Q: Which surface of the DUF7795 domain-containing protein from Eutrema salsugineum does this 87-residue minibinder cover?

A: It covers a mostly helical face. In the middle is a greasy strip, with the target's Ile123, Ala166, Ala169 and Val170. Around it lie polar and charged residues: Glu113, Asp117 and Glu124 on one side, Ser173 and Lys176 towards another edge. The binder meets this face with its third and fourth helices. Every structure here, and every verdict on binding, is a computer model's prediction from scored interfaces, not a laboratory measurement.

Q: Here are the two chains, the second being the first template.
Target sequence: MEARSEVKQKISEIFKEFMTGITKLEELGNAANSFLLRFQQGLSYLQRPPIVTSSKLIENIIKNNETRRLKSYMEAGCINIDVAAQSTRALHTSLSGLSDHLIKAQSLLIELERLTDEATLVIETATKLSTQLDKDSSDELRQVTCDEENETVLFSEAPGVTEYGAVIAVIYSMVKQDYAMQEKIVRSLSLKSSSGELETYTMMWSLRPFVEDEIMNKAWKWIY
Starting binder sequence: GFDLDELDELFSSDDPDDFDIDFDDFTDEELDEFIEKAIEKLMENGLNHRIFLKIVEKIAKSGHDNSFVVKFLKLYKKGVRKQSKSN

Folding the sequences together gives this model.
């Protein structure tokens, strides 16, 4: 009686701690998306052609302000110097931010994995206690009472101990796959990445294709 | 017991609710073998989270001890860890 209520309380607490970690992981991923966008923007500037095909307005500005210094800057591509330096700095900063994200996310995943292990251990311990109680109750009386109360409680709208453990395991698997995708995206970033590749990476990062909303919504209903 | 062709049919199905294996008909040894083969299929065919959850539900509602759920969870975690490293 108290042992079964204590088991349910313990796994519910593990689940809440697990979902708190999931929220932190989502916040990290959302913040890291801005670094991916900065990389895309910085690279697009470095890959832009020179101002040789500028608009008529820009041509008029150059003609009307044609000094030896301006003409020399335009011929050497110097109008791109400050943009190139800023863009190079943006690429470095964004890659550093993405690397820092992978480190922080990995630390969270290690903690989430530990929580999955704790949830499994709770189920294992509860199973051993139930088996021992059944053997003690093979003197008849206790077996009937224990089984009926356990089954009645499990048929309520609240999730059972095994359901908590299974959902925790699946969510961990999903976010670990999402992390693996993020790691591959970061490793694939280069100065030669096309704009199409970068748009695809940003979309995949935001969509989180390995994280199933239906399962996540079920888990959040257990919190709220 | 169960037949490996039945397991293949489960993983070929579009809907895990079509899963009609009654684990109450299994001996403990048959369930143990099923669990090990089910994990192999989950890892080979990509992780199907709905099938995993359905198998756990069916084991938990069966007359078998929850120690089989614990085994399934442990094997699932080991398979997930191994799959990450193979990339």
């Amino acid at each position: 009686m108290e042992a079964r209520s204590e088991v349910k309380q313990k796994i519910s607490e593990i689940f809440k701690e697990f979902m708190t970690g999931i929220t932190k992981l989502e916040e990290l991923g959302n913040a890291a998306n801005s670094f991916l966008l900065r990389f895309q923007q910085g690279l697009s500037y470095l890959q832009r052609p020179p101002i040789v095909t500028s608009s008529k307005l820009i041509e008029n500005i150059i003609k009307n302000n044609e000094t030896r210094r301006l003409k020399s800057y335009m011929e050497a591509g110097c109008i791109n110097i400050d943009v190139a330096a800023q863009s190079t700095r943006a690429l470095h900063t964004s890659l550093s931010g993405l690397s820092d994200h992978l480190i922080k996310a990995q630390s969270l995943l290690i903690e989430l994995e530990r929580l999955t292990d704790e949830a499994t251990l709770v189920i294992e311990t509860a199973t051993k206690l139930s088996t021992q109680l059944d053997k003690d109750s093979s003197d008849e009386l206790r077996q009937v009472t224990c089984d009926e109360e356990n089954e009645t409680v499990l048929f309520s709208e609240a999730p059972g101990v095994t359901e908590y453990g299974a959902v925790i395991a699946v969510i961990y698997s999903m976010v670990k796959q999402d992390y693996a995708m993020q790691e591959k995206i970061v490793r694939s970033l280069s100065l030669k990445s096309s704009s199409g590749e970068l748009e695809t990476y940003t979309m995949m990062w935001s969509l989180r294709p390995f994280v199933e909303d239906e399962i996540m919504n079920k888990a959040w209903k257990w919190i709220y | 017991g169960f037949d490996l062709d039945e397991l293949d049919e489960l993983f070929s199905s579009d809907d895990p609710d079509d899963f009609d294996i009654d684990f109450d008909d299994f001996t403990d040894e048959e369930l143990d073998e099923f669990i090990e083969k089910a994990i192999e299929k989950l890892m080979e065919n990509g992780l199907n989270h709905r099938i995993f959850l359905k198998i756990v539900e069916k084991i938990a509602k069966s007359g078998h001890d929850n120690s089989f759920v614990v085994k399934f969870l442990k094997l699932y975690k080991k398979g997930v860890r191994k799959q990450s490293k193979s990339n």
How do histidine 49 to tyrosine, on helix 3, and asparagine 66 to proline, at the start of helix 4, affect this binder compared with the template?

A: The design probably underperforms the template by a wide margin, so the template stays. His49 packs on the target's Val170 and Met174 and hydrogen-bonds to Glu212. Tyr49 touches more, adding Ser173 and Ile215, and bonds to Ser173 instead. Asn66 packs on Thr127, a contact that Pro66 nearly loses. Proline's rigid ring may also disturb the start of the helix, though the pair was not separated.

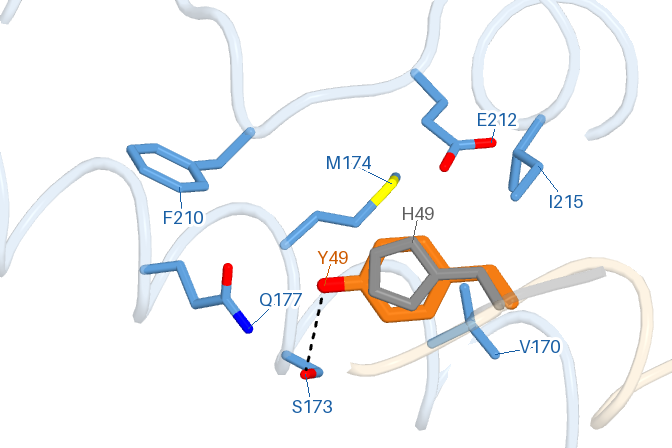
Close-up of histidine 49 to tyrosine near the target's Val170, Met174 and Glu212, with the old side chain gray, the new one orange and the target's residues blue. Dashes in these pictures mark polar contacts in a single prediction; some don't hold up in repeat predictions, and the text doesn't count them.

Q: What is the consequence for target engagement of leucine 53 to arginine, on helix 3, with valine 70 to glutamate, on helix 4?

A: Probably much weaker engagement; the template is kept. Leu53 sits among the target's Ala166, Val167, Val170 and Ile215, while Val70 packs on Ile123 and Glu124. With both substitutions the model finds no placement it trusts, so there are no new contacts to read. A likely reason is that two charged side chains replace greasy ones, and Glu70 would also face the like charge of Glu124.

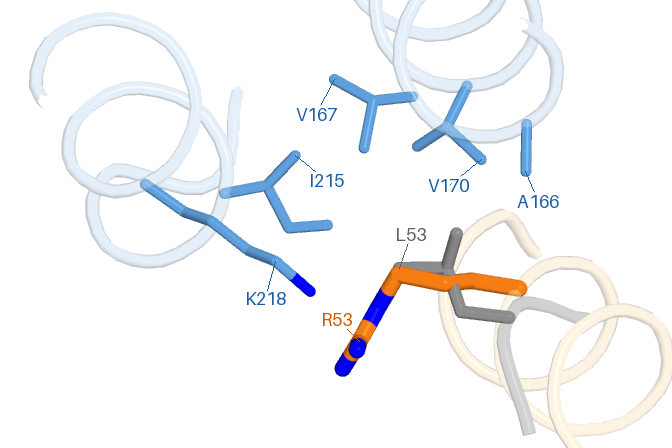
Close-up of leucine 53 to arginine, with the target's Ala166, Val167, Val170 and Ile215.

Q: Do phenylalanine 52 to aspartate, on helix 3, and leucine 73 to isoleucine, on helix 4, compromise binding relative to the template?

A: Yes, they are predicted to compromise it, and the template is unchanged. Phe52 packs on the target's Ala166 and Val170; Asp52 holds no lasting contact. Ile73 keeps Ala166 and adds Gly165. The loss at 52 is the likelier cause, since a charged side chain suits a greasy patch poorly, but the two were tested only together.

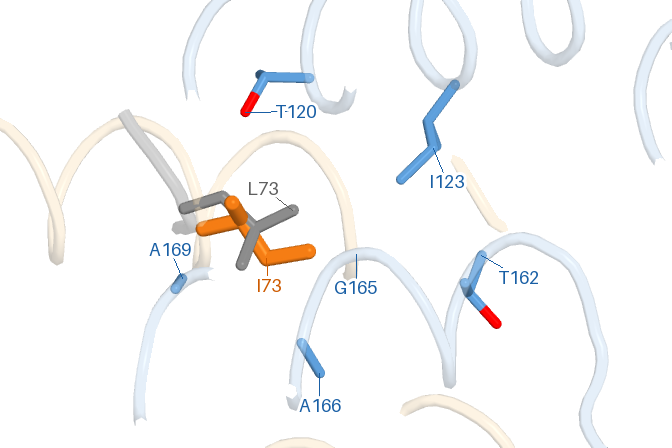
Close-up of leucine 73 to isoleucine, with the target's Gly165, Ala166 and Ile123.

Q: How do leucine 53 to methionine and leucine 73 to arginine compare with the template?

A: The design probably falls far short of it, and the template stays. Met53 has no steady contact in the new model, and Arg73 only grazes the target's Leu207 and Asp213, whereas Leu73 packs on Ala166. The whole binder is placed differently, so the old and new contacts can't be matched one to one. Putting a charge at a greasy position may have contributed.

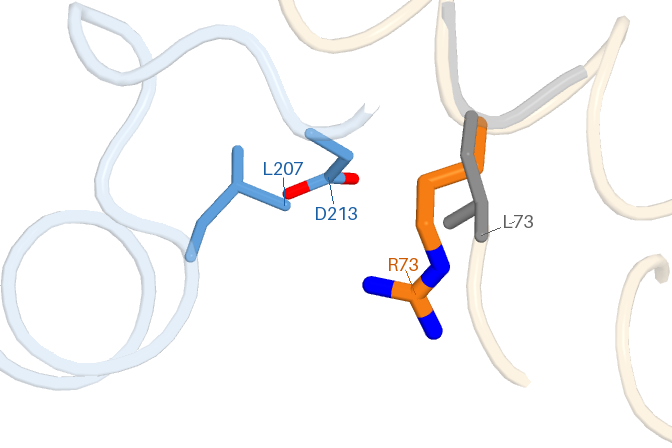
Close-up of leucine 73 to arginine, with the old binder laid onto the new pose and the target's Leu207 and Asp213 drawn.

Q: What do valine 69 to phenylalanine and serine 84 to tyrosine, both on helix 4, do to target engagement?

A: Probably stronger engagement, and this design becomes the template. Val69 packs only on the target's Thr162; Phe69 also reaches Ile123 and Ala166. Ser84 packs on Lys176, and Tyr84 adds Gln177, with a hydrogen bond to it. The larger side chains plausibly cover more of the target, but the credit can't yet be divided between them.

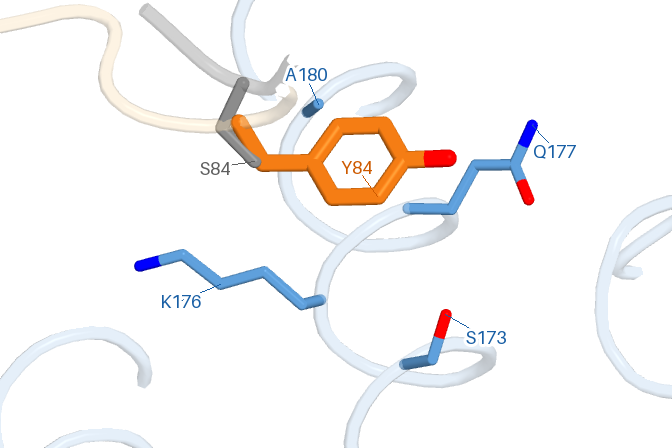
Close-up of serine 84 to tyrosine, with the target's Lys176 and Gln177.

Q: On that new template, do phenylalanine 52 to methionine and lysine 74 to asparagine, on helix 4, compromise binding?

A: Yes, the prediction is a weaker binder, so the template remains. Met52 keeps the target's Val170 but loses Ala166. Lys74 forms a salt bridge with Glu124, and Asn74, which has no charge, can't replace it. Either loss could matter, and the test doesn't separate them.

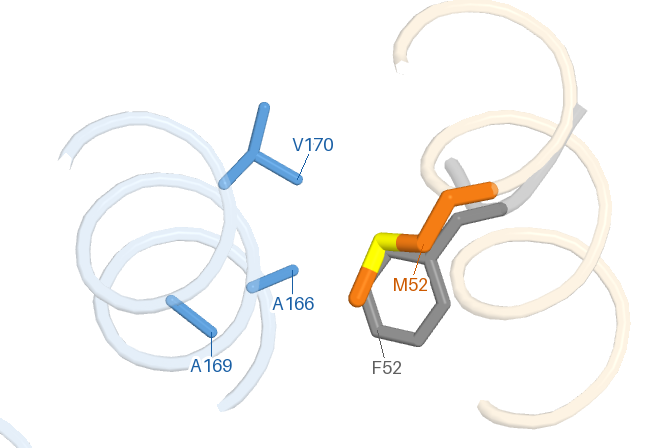
Close-up of phenylalanine 52 to methionine, with the target's Ala166, Ala169 and Val170.

Q: How do phenylalanine 69 to leucine and tyrosine 76 to tryptophan, both on helix 4, compare with the template?

A: They probably underperform it badly, and the template stands. Leu69 keeps the target's Thr162 but loses Ile123 and Ala166. Tyr76 packs on Ala169, Val170 and Ser173 and hydrogen-bonds to Ser173. Trp76 packs only on Ser173, and its hydrogen bond goes to the backbone of Ala169. Less greasy contact at both positions may explain the drop.

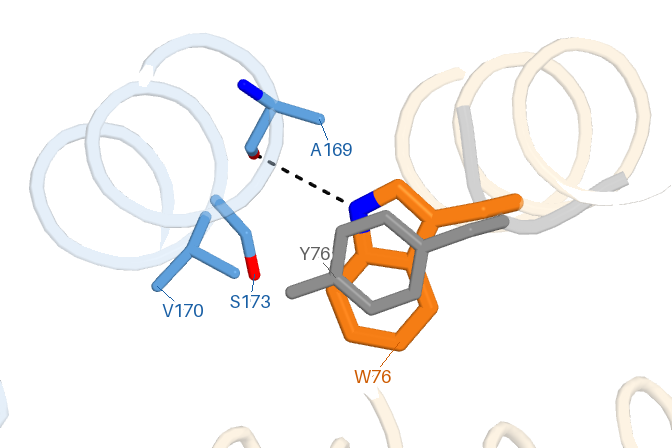
Close-up of tyrosine 76 to tryptophan, with the target's Ala169, Val170 and Ser173.

Q: What is the consequence for engagement of leucine 47 to alanine, in the loop before helix 3, with leucine 53 to methionine?

A: Probably much weaker engagement; the template is retained. Residue 47 makes only fleeting contact either way. Leu53 packs on the target's Leu154, Ala166, Val170 and Ile215, and Met53 keeps only Ala166 and Val170. The thinner contact at 53 points to that substitution, though it doesn't fully account for so large a drop.

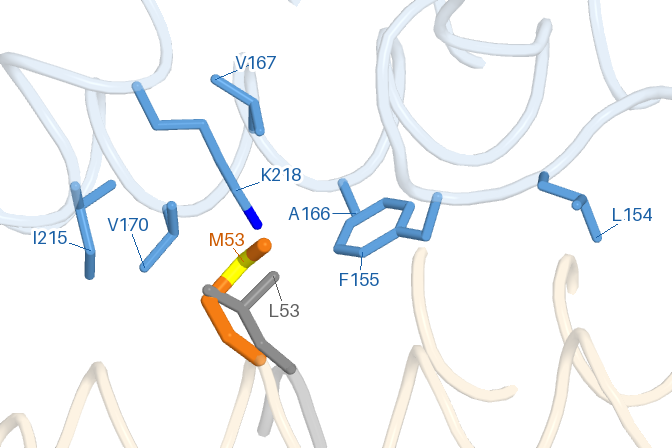
Close-up of leucine 53 to methionine, with the target's Leu154, Ala166, Val170 and Ile215.

Q: Do phenylalanine 52 to tyrosine and asparagine 87 to valine, at the binder's tail, compromise binding relative to the template?

A: Yes, binding is predicted to be weaker, and the template doesn't change. Tyr52 still packs on the target's Ala166 and Val170, and residue 87 is marginal before and after. The contacts explain little here. One possibility is that tyrosine's added hydroxyl is unwelcome in a greasy spot.

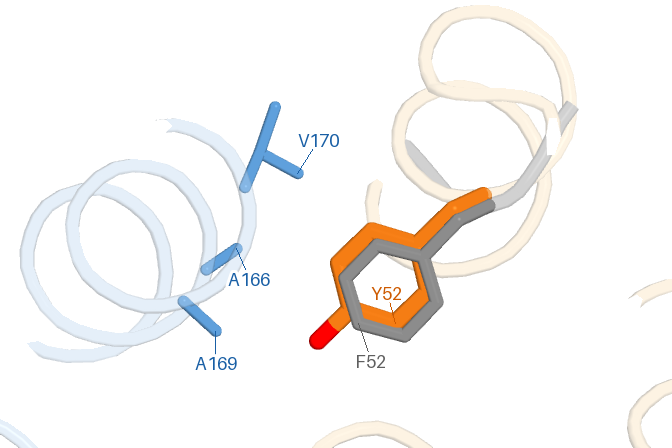
Close-up of phenylalanine 52 to tyrosine, with the target's Ala166, Ala169 and Val170.

Q: How do valine 56 to tyrosine, on helix 3, and aspartate 65 to glutamate, in the loop before helix 4, compare with the template?

A: The design is probably far worse, so the template holds. Tyr56 keeps the target's Ala166 and adds Thr162, yet Glu65 loses the hydrogen bond Asp65 makes to Thr131. The bulk of Tyr56 may fit poorly, but the contacts alone don't show it, and neither substitution was tested by itself.

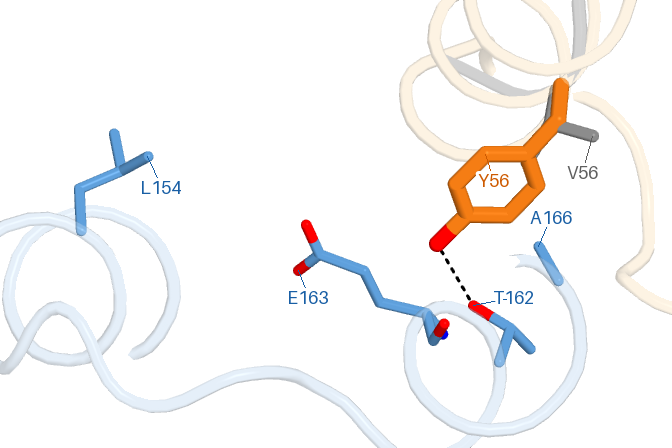
Close-up of valine 56 to tyrosine, with the target's Thr162 and Ala166.

Q: What do histidine 49 to phenylalanine and lysine 77 to phenylalanine, on helix 4, do to target engagement?

A: Probably no real change, and the template is kept. Phe49 gives up hydrogen bonds to the target's Ser173 and Glu212 but packs on more residues, including Ile215. Lys77 has a salt bridge with Asp117; Phe77 loses it and packs on Thr116, Ala169 and Tyr172 instead. Greasy contact may roughly offset the lost polar bonds.

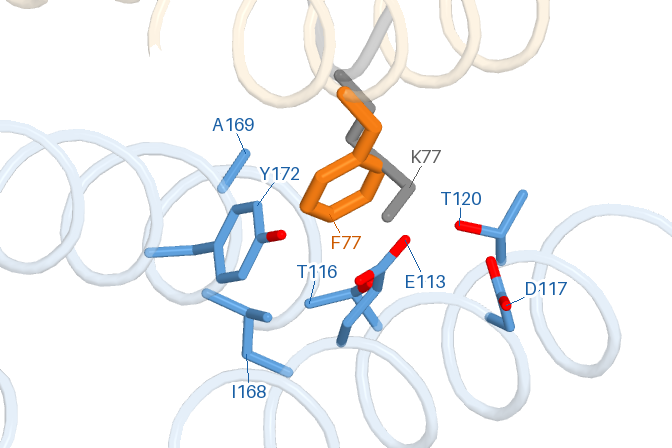
Close-up of lysine 77 to phenylalanine, with the target's Thr116, Asp117, Ala169 and Tyr172.

Q: Do serine 67 to tyrosine and tyrosine 84 to phenylalanine, both on helix 4, compromise binding?

A: No, the design is predicted to match the template, which stays in place. Residue 67 only brushes the target's Thr127 in both versions. Phe84 loses the hydrogen bond to Gln177 but still packs on Lys176 and Gln177, and now on Ala180. That bond therefore seems dispensable, at least in this pairing.

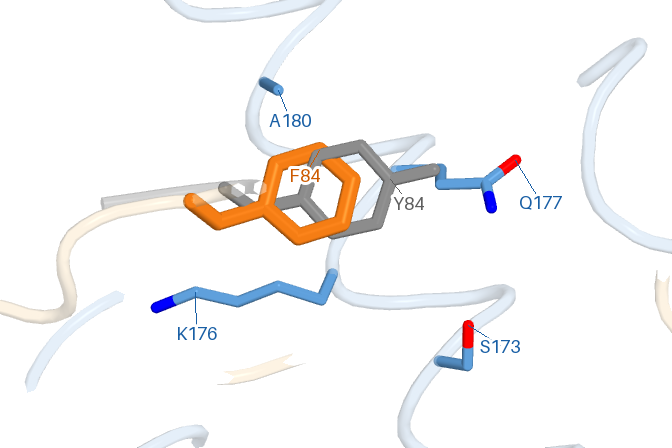
Close-up of tyrosine 84 to phenylalanine, with the target's Lys176, Gln177 and Ala180.

Q: How do phenylalanine 69 to leucine and leucine 73 to glutamine compare with the template?

A: They probably do far worse, and the template is unchanged. Phe69 packs on the target's Ile123, Thr162 and Ala166, and Leu73 on Thr120 and Gly165. The model can't settle on a trustworthy pose for the new pair, so its contacts can't be read. Polar Gln73 beside a smaller residue 69 plausibly weakens the greasy core.

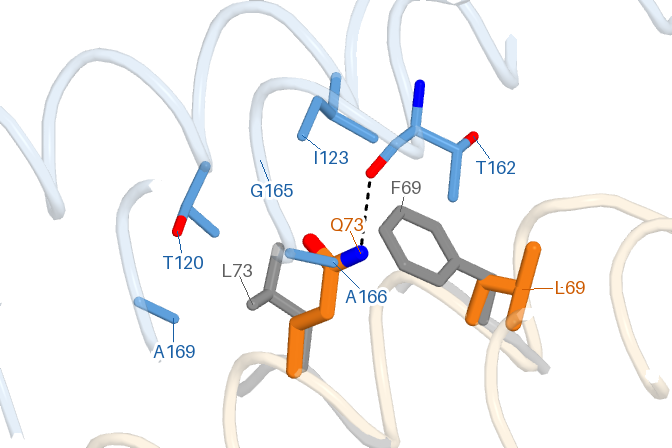
Close-up of leucine 73 to glutamine and phenylalanine 69 to leucine, with the target's Thr120, Ile123, Thr162 and Gly165.

Q: What is the consequence for engagement of aspartate 65 to threonine and valine 70 to leucine?

A: Probably no change in engagement, and the template carries on. Thr65 loses the hydrogen bond to the target's Thr131. Leu70 keeps Glu124 and Thr127 and adds Ile123. The extra greasy contact may balance the lost bond.

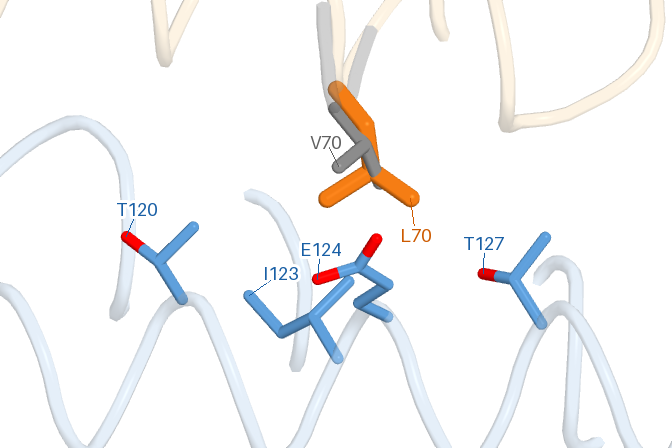
Close-up of valine 70 to leucine, with the target's Ile123, Glu124 and Thr127.

Q: Do asparagine 66 to histidine and serine 86 to histidine, near the end of helix 4, compromise binding relative to the template?

A: Yes, they are predicted to weaken it, so the template stays. Asn66 hydrogen-bonds to the target's Thr127, while His66 only skims Thr127 and Thr162. Residue 86 has no steady contact in either version. The lost bond at 66 is the likelier reason.

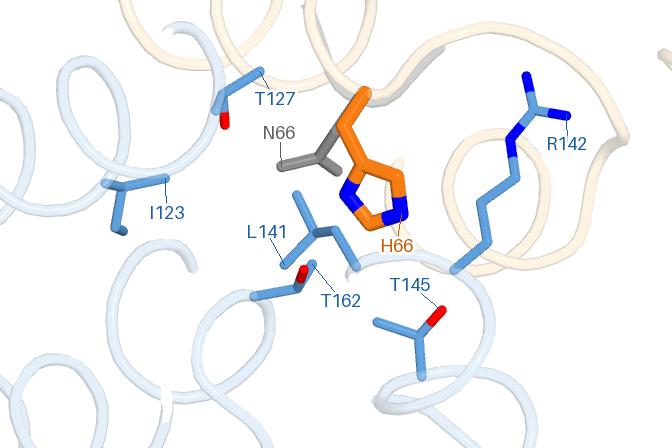
Close-up of asparagine 66 to histidine, with the target's Thr127 and Thr162.

Q: How do lysine 77 to leucine and tyrosine 84 to serine compare with the template?

A: The design probably outperforms it and becomes the new template. Leu77 gives up the salt bridge with the target's Asp117 but packs on Thr116 and Ala169. Ser84, the residue the starting design had, swaps the bond to Gln177 for one to Lys176. Greasy contact at 77 may be worth more than the charge pair, though the two changes came together.

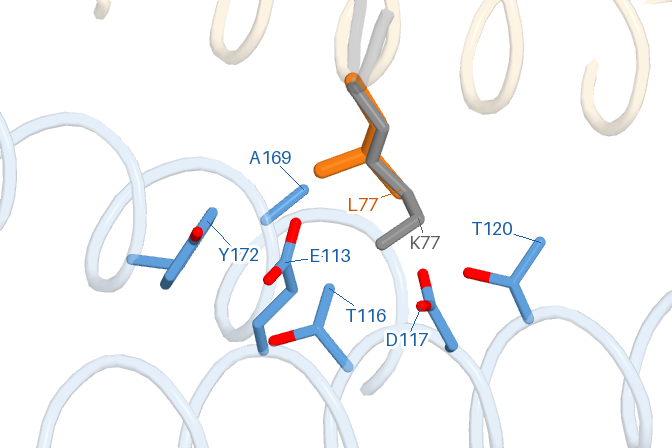
Close-up of lysine 77 to leucine, with the target's Thr116, Asp117 and Ala169.

Q: Which design is the overall best, and how does it differ from the start?

A: It is this last one, predicted to bind better than the starting design. It differs at two positions, both on helix 4: Phe69 in place of valine and Leu77 in place of lysine.
Final binder sequence: GFDLDELDELFSSDDPDDFDIDFDDFTDEELDEFIEKAIEKLMENGLNHRIFLKIVEKIAKSGHDNSFFVKFLKLYLKGVRKQSKSN

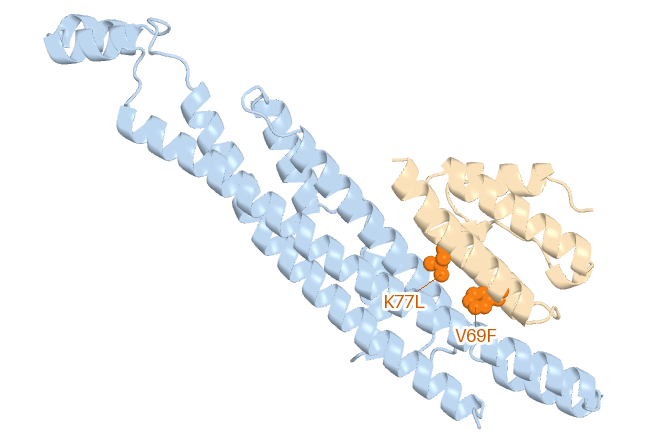
The whole final complex, with the target pale blue, the binder pale orange and the side chains that differ from the start shown as orange spheres.

Q: What does this target want from a binder?

A: The predictions favor a greasy core flanked by a few polar bonds. On helix 3, keep Phe52 and Leu53 against the target's Ala166 and Val170: every design that changed either is predicted to be worse, always with a partner substitution. On helix 4, Phe69 and Leu73 look similarly valuable. Position 70 accepts valine or leucine, but glutamate appeared only in a failed prediction. Position 77 seems to favor leucine, with phenylalanine about level with lysine.

At the edges, Asn66 bonding to Thr127 and Lys74 pairing with Glu124 are worth keeping, while Tyr76 looks safer than tryptophan. Position 84 is forgiving: serine, tyrosine and phenylalanine all appear in designs that hold up. The Asp65 bond looks less critical, since threonine came without a predicted loss. Avoid charged or polar side chains in the core, proline at 66, and extra bulk at 56. Because every design changed two residues, these remain leanings, not settled rules.